# Mutating a minibinder against a bacterial helix-turn-helix regulator

The target was a bacterial helix-turn-helix transcriptional regulator.

Target sequence: MPKVPFNEVMNKVRKRHNLTQSDVSIKSGLSLKRIQNIEKGEYYFTGVHQIANLCDALQMGRLAKKRWVYELSEYVKIPEYIYSPHQRDKNS

Starting binder: GVLEKYDEASDLMLELALDPNNKEVQDKIAKILEENPSDEFKEGLFDFIMKKFKDKDEAFAALMVLIAFAELGGPGALPLYFPNQ

The two are predicted to dock like this:
């Protein structure tokens, strides 16, 4: 099933709107380095809200945003202390 | 009913993702969305596609067609998502 991956869509959409990577960084609240890495295909997010904010900075519509949140959610990293299988330390 | 419209539209959208220059399929999709312009219809169709296609790649391809027609003005936006078409 041929399709353009998100980083290529991001590049095309950004340029279609005459946005620099710096513009997207400012609008999304993600660092410039993070924006550069995502556009290279290096996806890393600390929450789904970051994906949604990025799509908003790229001026994507509601359906497009929902679709990319679904696809990119696997790259959301949950802090280990929240995921930890250990019981809470009883003396803490 | 609405479910039959969703089923028809979703099959056409997957068919178009596999053959983006198929003008007959483009026109059928456009007609369904023109006859059902509400945001409620489009959101329901989105959710239906995600449930209908067990293969995530197929679901996502059909959704990109929906997005092209619903949010980007129609088949002219398909190269954004399906290059070299």

All structures and outcomes here were predicted by a model, and none was verified by measurement.

## 1. L3→E + E71→D

Versus the starting design, the L3→E + E71→D candidate was predicted to be the weaker binder, and it was dropped. Binder L3, in helix 1, had no consistent contact with the target. Binder E71, in helix 4, lay against target G61 and L63 and hydrogen-bonded to the backbone of R62, L63 and A64. The candidate could not be placed reliably on the target. Aspartate, one methylene shorter, may have fallen short of that backbone, though neither mutation was tested alone.

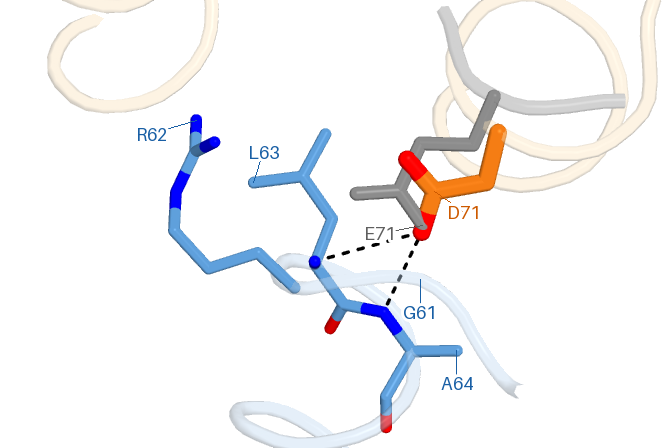
Binder E71→D, with the old side chain in gray, the new one in orange, and target G61, R62, L63 and A64 in blue. Here and below, any dashes link polar atoms that lie close in one sampled model; the text follows the consensus of the predictions, so the two can differ.

## 2. F46→V + I67→M

F46→V + I67→M gave a far poorer predicted binder than the current lead, still the starting design. Binder F46, in helix 3, had rested against target L63, K66, R67 and Y70, while binder I67, in helix 4, met target L63, A64 and R67. No dependable binding mode emerged. Shrinking the ring and replacing a branched side chain with a flexible one probably disturbed this shared patch, in unknown proportions.

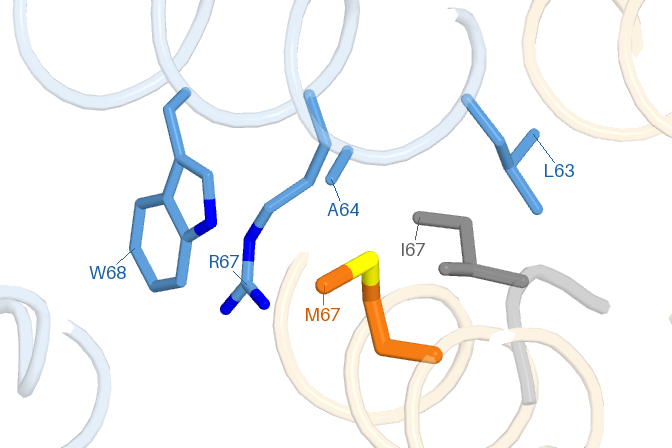
Binder I67→M with target L63, A64, R67 and W68.

## 3. D57→L

Against the current lead, D57→L was predicted to leave a much poorer binder, and it was discarded. Binder D57, in helix 4, had formed a salt bridge with target K3, and with leucine the model found no convincing complex. A greasy side chain may be ill suited to this polar spot, although the result did not establish that the charge itself was needed.

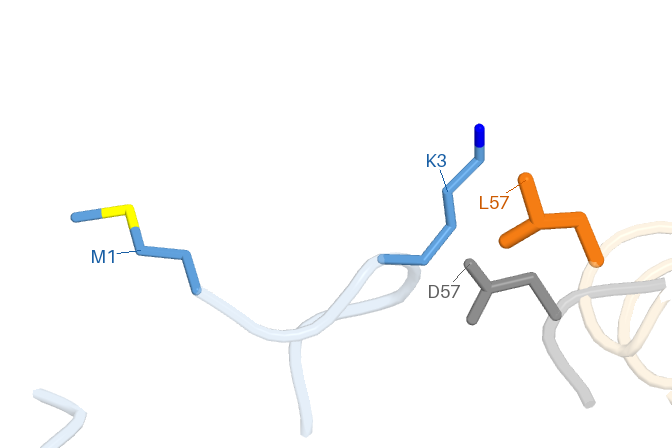
Binder D57→L with target M1 and K3.

## 4. A30→E

A30→E did not appreciably move predicted binding, and the current lead stayed. Neither alanine nor glutamate at this position in binder helix 2 made lasting contact with the target, so the added charge presumably had no partner there.

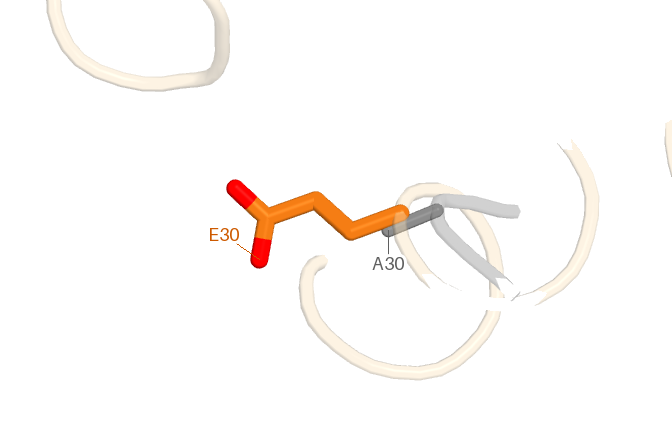
Binder A30→E, with no target residue near enough to draw.

## 5. A62→V + L63→I

With A62→V + L63→I, the binder's modelled hold was neither tighter nor looser, and the pair was not kept. In binder helix 4, position 62 stayed off the interface, and isoleucine at 63 leaned on target R67 as leucine had. Binder D39 gained packing and a salt bridge with target R62, without apparent net benefit.

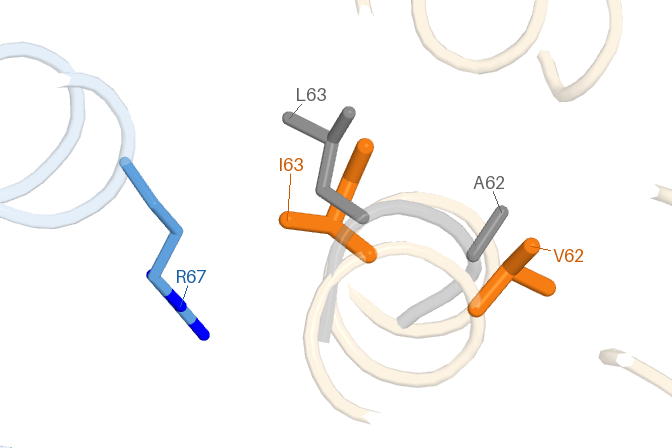
Binder L63→I and A62→V with target R67.

## 6. K42→L + M64→D

For K42→L + M64→D, the model expected binding to rise, and this candidate became the current lead. Binder position 42, in helix 3, only grazed target L63 before and after. Binder M64, in helix 4, had lain against target R67 and W68. Aspartate gave up W68 but stayed against R67 and added a salt bridge to it. That charge pair is the likelier source of the gain, though no candidate isolated it.

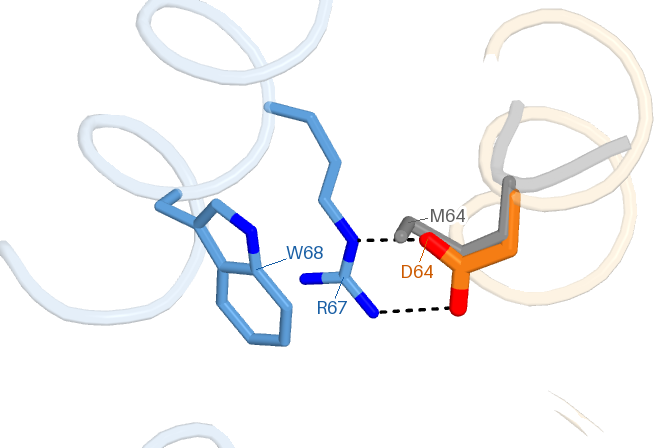
Binder M64→D with target R67 and W68.

## 7. L63→D

Versus the current lead, the L63→D candidate was computed to be much the weaker binder, and it was rejected. Binder L63 had nestled against target R67, and with aspartate the binder's placement became uncertain. An arginine offers a hydrocarbon stem as well as a charged tip, and this position probably needed to supply nonpolar packing. A second acid directly beside binder D64 may also have been unfavorable.

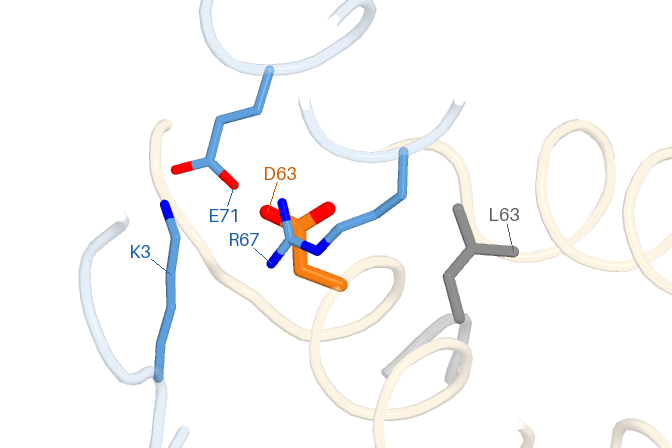
Binder L63→D, laid onto the earlier design's pose, with target K3, R67 and E71.

## 8. F46→D

F46→D made a far poorer predicted binder than the current lead and was not retained. The binder's phenyl ring had spanned target L63, K66, R67 and Y70, whereas the candidate had no well-defined docking. Even with two basic residues nearby, a small carboxylate apparently could not replace that broad nonpolar surface.

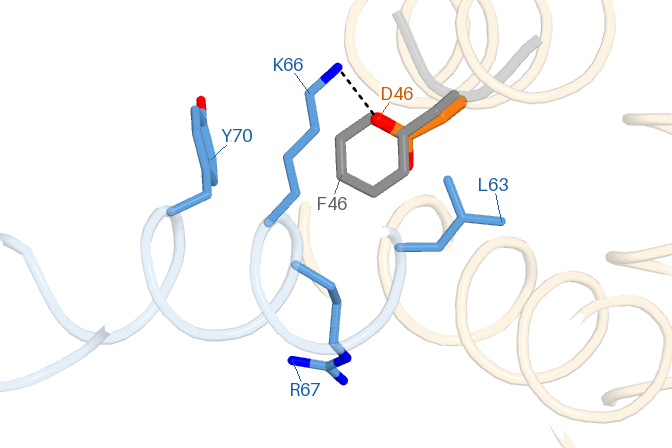
Binder F46→D with target L63, K66, R67 and Y70.

## 9. Y81→M

Against the current lead, Y81→M was predicted to leave binding about unchanged, so tyrosine stayed. Binder Y81, in helix 5, had sat against target V9, while methionine merely brushed target V4. The ring's packing therefore seemed to contribute little that methionine could not make up.

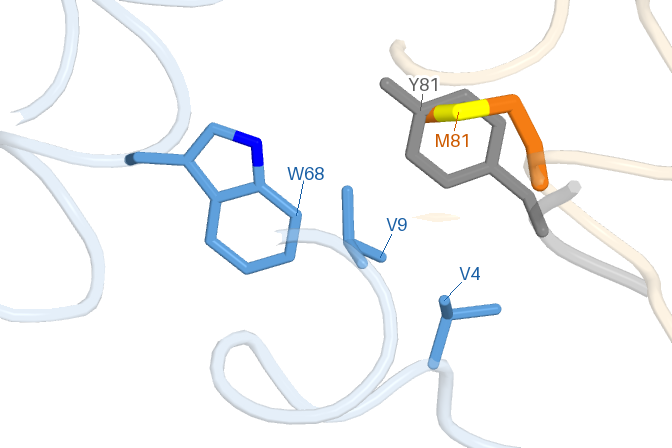
Binder Y81→M with target V4, V9 and W68.

## 10. L18→K + E43→D

L18→K + E43→D improved predicted binding, and both mutations joined the current lead. In binder helix 1, lysine kept leucine's contact with target M1, presumably through its methylenes. In helix 3, the shorter acid preserved the salt bridges to target R62 and K66. Elsewhere, binder L14 settled against target M1 and binder L42 against target L63, which binder F46 ceased to touch. A subtle reseating may have helped, but the contacts did not single out either mutation.

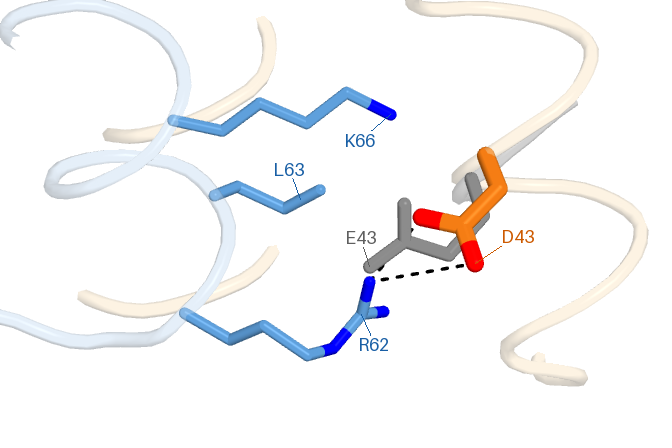
Binder E43→D with target R62, L63 and K66.

## 11. D43→T + F60→R

With D43→T + F60→R, the modelled hold was far looser, and the current lead stood. Threonine at binder position 43 traded the salt bridges with target R62 and K66 for a hydrogen bond to R62. Binder F60, in helix 4, had fitted against target R67, Y70 and E71. Arginine lost that fit and brought a positive charge near target K3.

Binder L42 also left target L63, and a backbone-to-backbone hydrogen bond that the lead made between binder Y81 and target V4 disappeared. Lost charge pairing, lost packing and repulsion could all have contributed.

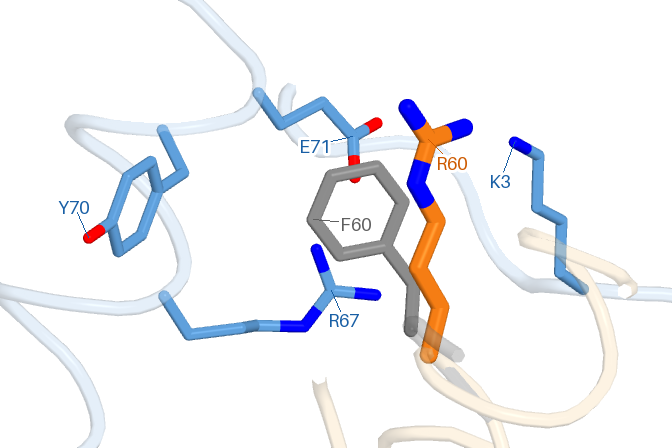
Binder F60→R with target K3, R67, Y70 and E71.

## 12. F60→Y + L80→V

For F60→Y + L80→V, the model expected binding to fall sharply, and neither mutation was kept. Tyrosine at binder position 60 still met target R67 and E71 but touched K3 in place of Y70. In helix 5, binder L80 had covered target K12 and V13, whereas valine contacted R16. The backbone bond from binder Y81 to target V4 was again lost. Either the added hydroxyl or the shorter aliphatic side chain might have spoiled the fit.

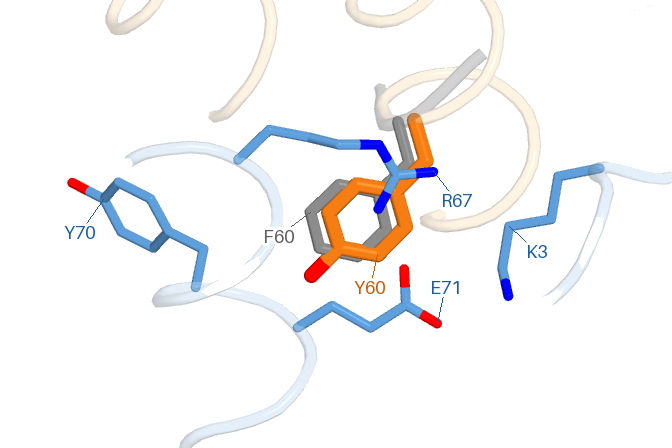
Binder F60→Y with target K3, R67, Y70 and E71.

## 13. F46→Y

Versus the current lead, the F46→Y candidate was predicted to bind more weakly, so phenylalanine remained. Tyrosine kept target K66 and R67 and added a hydrogen bond to the R67 backbone, but lost Y70. Also gone were binder L42's packing with target L63, binder D43's salt bridge to target K66, and binder Y81's backbone bond to target V4. Accommodating the hydroxyl seems to have shifted the interface at a cost the new bond did not repay.

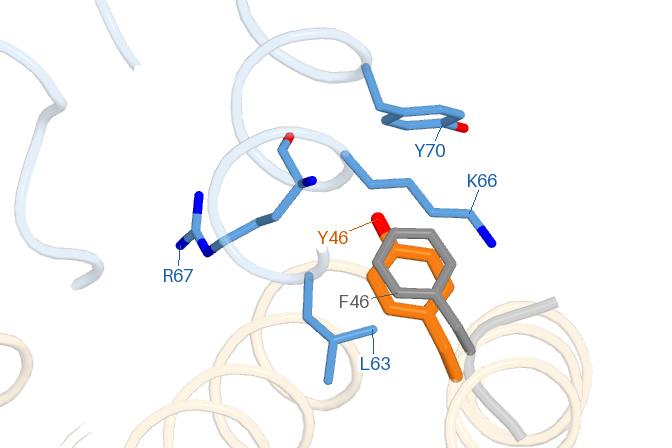
Binder F46→Y with target L63, K66, R67 and Y70.

## 14. F46→E + D57→E

F46→E + D57→E yielded a far poorer binder than the current lead in the model, and it was set aside. Glutamate at binder position 46 touched target L63 and K66 and formed a salt bridge with K66, but abandoned R67 and Y70. Binder D57 by now only skimmed target M1 and K3, and glutamate skimmed M1 alone. Binder Y81 lost its backbone bond to target V4. Given the earlier single mutations at 46, the missing ring was the main suspect, although D57→E could not be cleared.

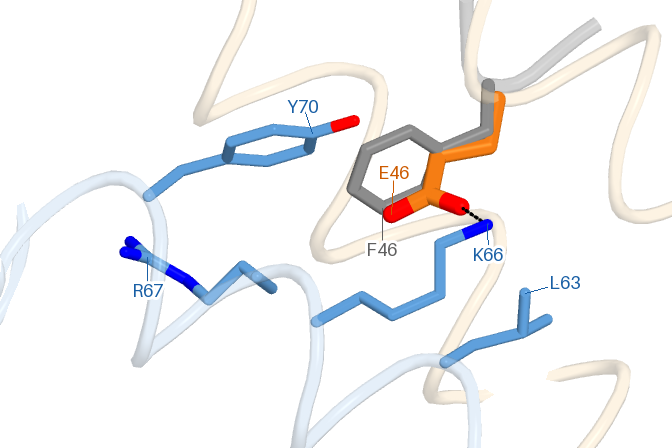
Binder F46→E with target L63, K66, R67 and Y70.

## 15. L72→G

Against the current lead, L72→G was predicted to make a better binder, and it was carried forward. Leucine in this binder loop had no persistent target contact, and glycine came only marginally within reach of target R16. The gains lay elsewhere: binder F46 regained target L63, the backbone of binder P79 hydrogen-bonded to target K12, and binder L80 reached R16. Glycine's backbone freedom may have let the loop seat helix 5 more comfortably.

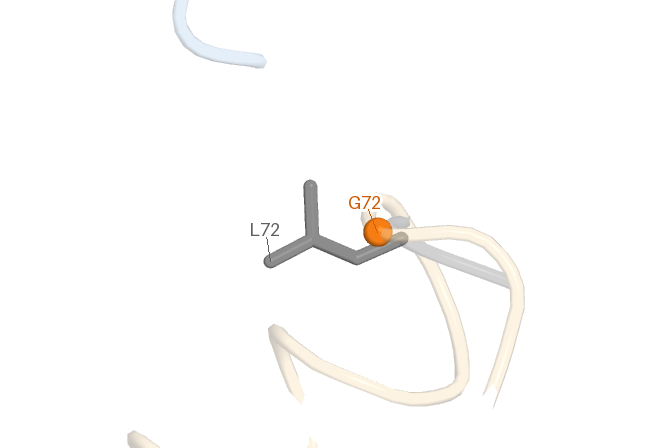
Binder L72→G, with no target residue near enough to draw.

## 16. E34→K + G76→A

E34→K + G76→A improved computed binding, making this candidate the current lead. Neither binder position, 34 in helix 2 or 76 in helix 5, engaged the target steadily before or after. Binder L80 gained target V9 and lost R16, which hardly explains the result. Alanine generally favors a helix more than glycine and might have steadied helix 5, but the charge reversal could equally have mattered.

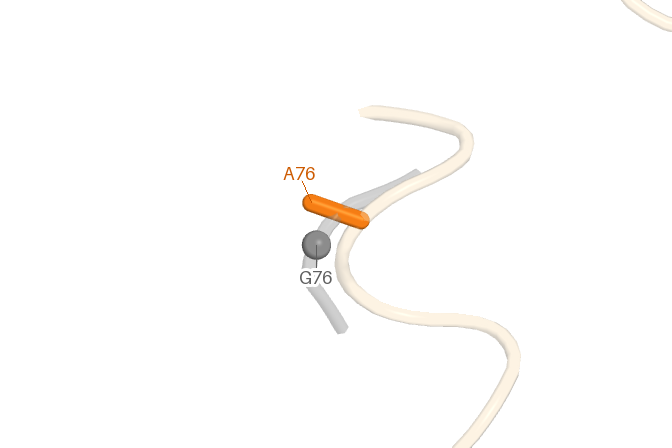
Binder G76→A, with no target residue near enough to draw.

## 17. D57→N + E58→K

With D57→N + E58→K, the predicted hold was about the same, and the current lead was retained. In binder helix 4, position 57 kept its glancing contact with target K3, while position 58 went from resting on target M1 to grazing it. Binder D47 lost its salt bridge to target K66. In this background, a neutral polar residue at 57 appeared sufficient.

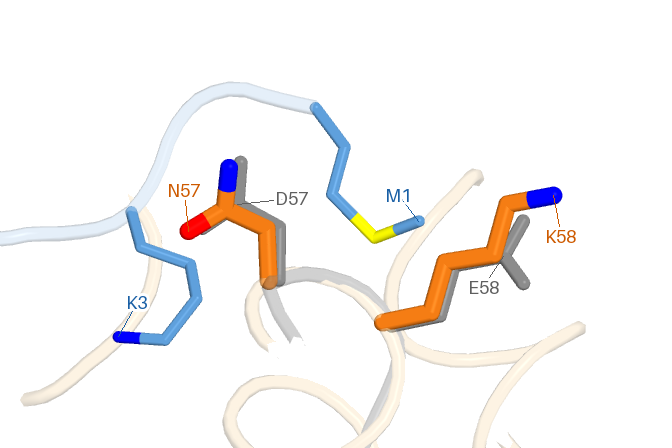
Binder E58→K and D57→N with target M1 and K3.

## What the predictions favor

The best design was candidate 16, carrying L18→K + E34→K + K42→L + E43→D + M64→D + L72→G + G76→A. It was predicted to bind far better than the starting design, through a confidently modelled interface.

Final binder: GVLEKYDEASDLMLELAKDPNNKEVQDKIAKILKENPSDEFLDGLFDFIMKKFKDKDEAFAALDVLIAFAEGGGPAALPLYFPNQ

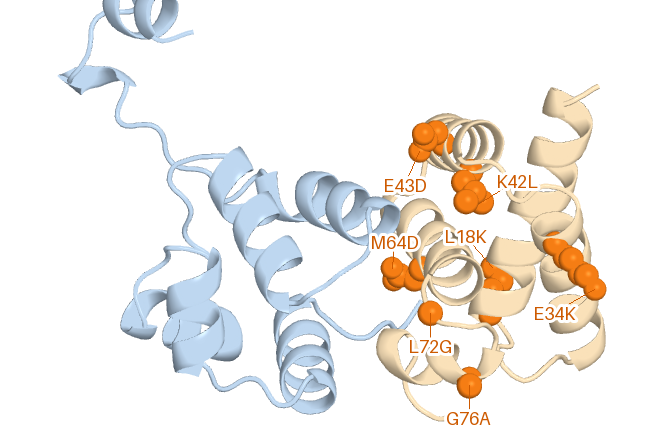
The whole final complex, with the target in pale blue, the binder in pale orange, and side chains that differ from the start as orange spheres.

The predictions favored a nonpolar center on binder helices 3 and 4, where L42, F46, M50, F60, L63 and I67 covered the target helix from L63 to E71. Phenylalanine at binder position 46 had the strongest support, since even tyrosine fared worse. The case for binder F60 rested on paired mutations, and binder position 63 accepted leucine or isoleucine.

Around that center, the model favored acids facing the target's basic side chains: binder D39 and D43 at target R62, binder D43 and D47 at target K66, and binder D64 at target R67. The bridges from D39 and D47 came or went with little predicted effect. Binder E71 reached the target backbone at R62 to A64, probably helped by glutamate's length.

At the edges, binder L14, K18, E58 and A61 surrounded target M1, binder L80 covered target V9, K12 and V13, and binder Y81 paired its backbone with target V4. Glycine was preferred to leucine in the binder loop at 72, and position 57 appeared best kept polar.

The predictions argued against acids at binder positions 46 and 63 and leucine at 57. Less certainly, they disfavored arginine or tyrosine at 60, removing the acid at 43, and shortening the side chains at 71 or 80. Basic as this target surface is, the model favored charge pairs only where they left the central packing intact.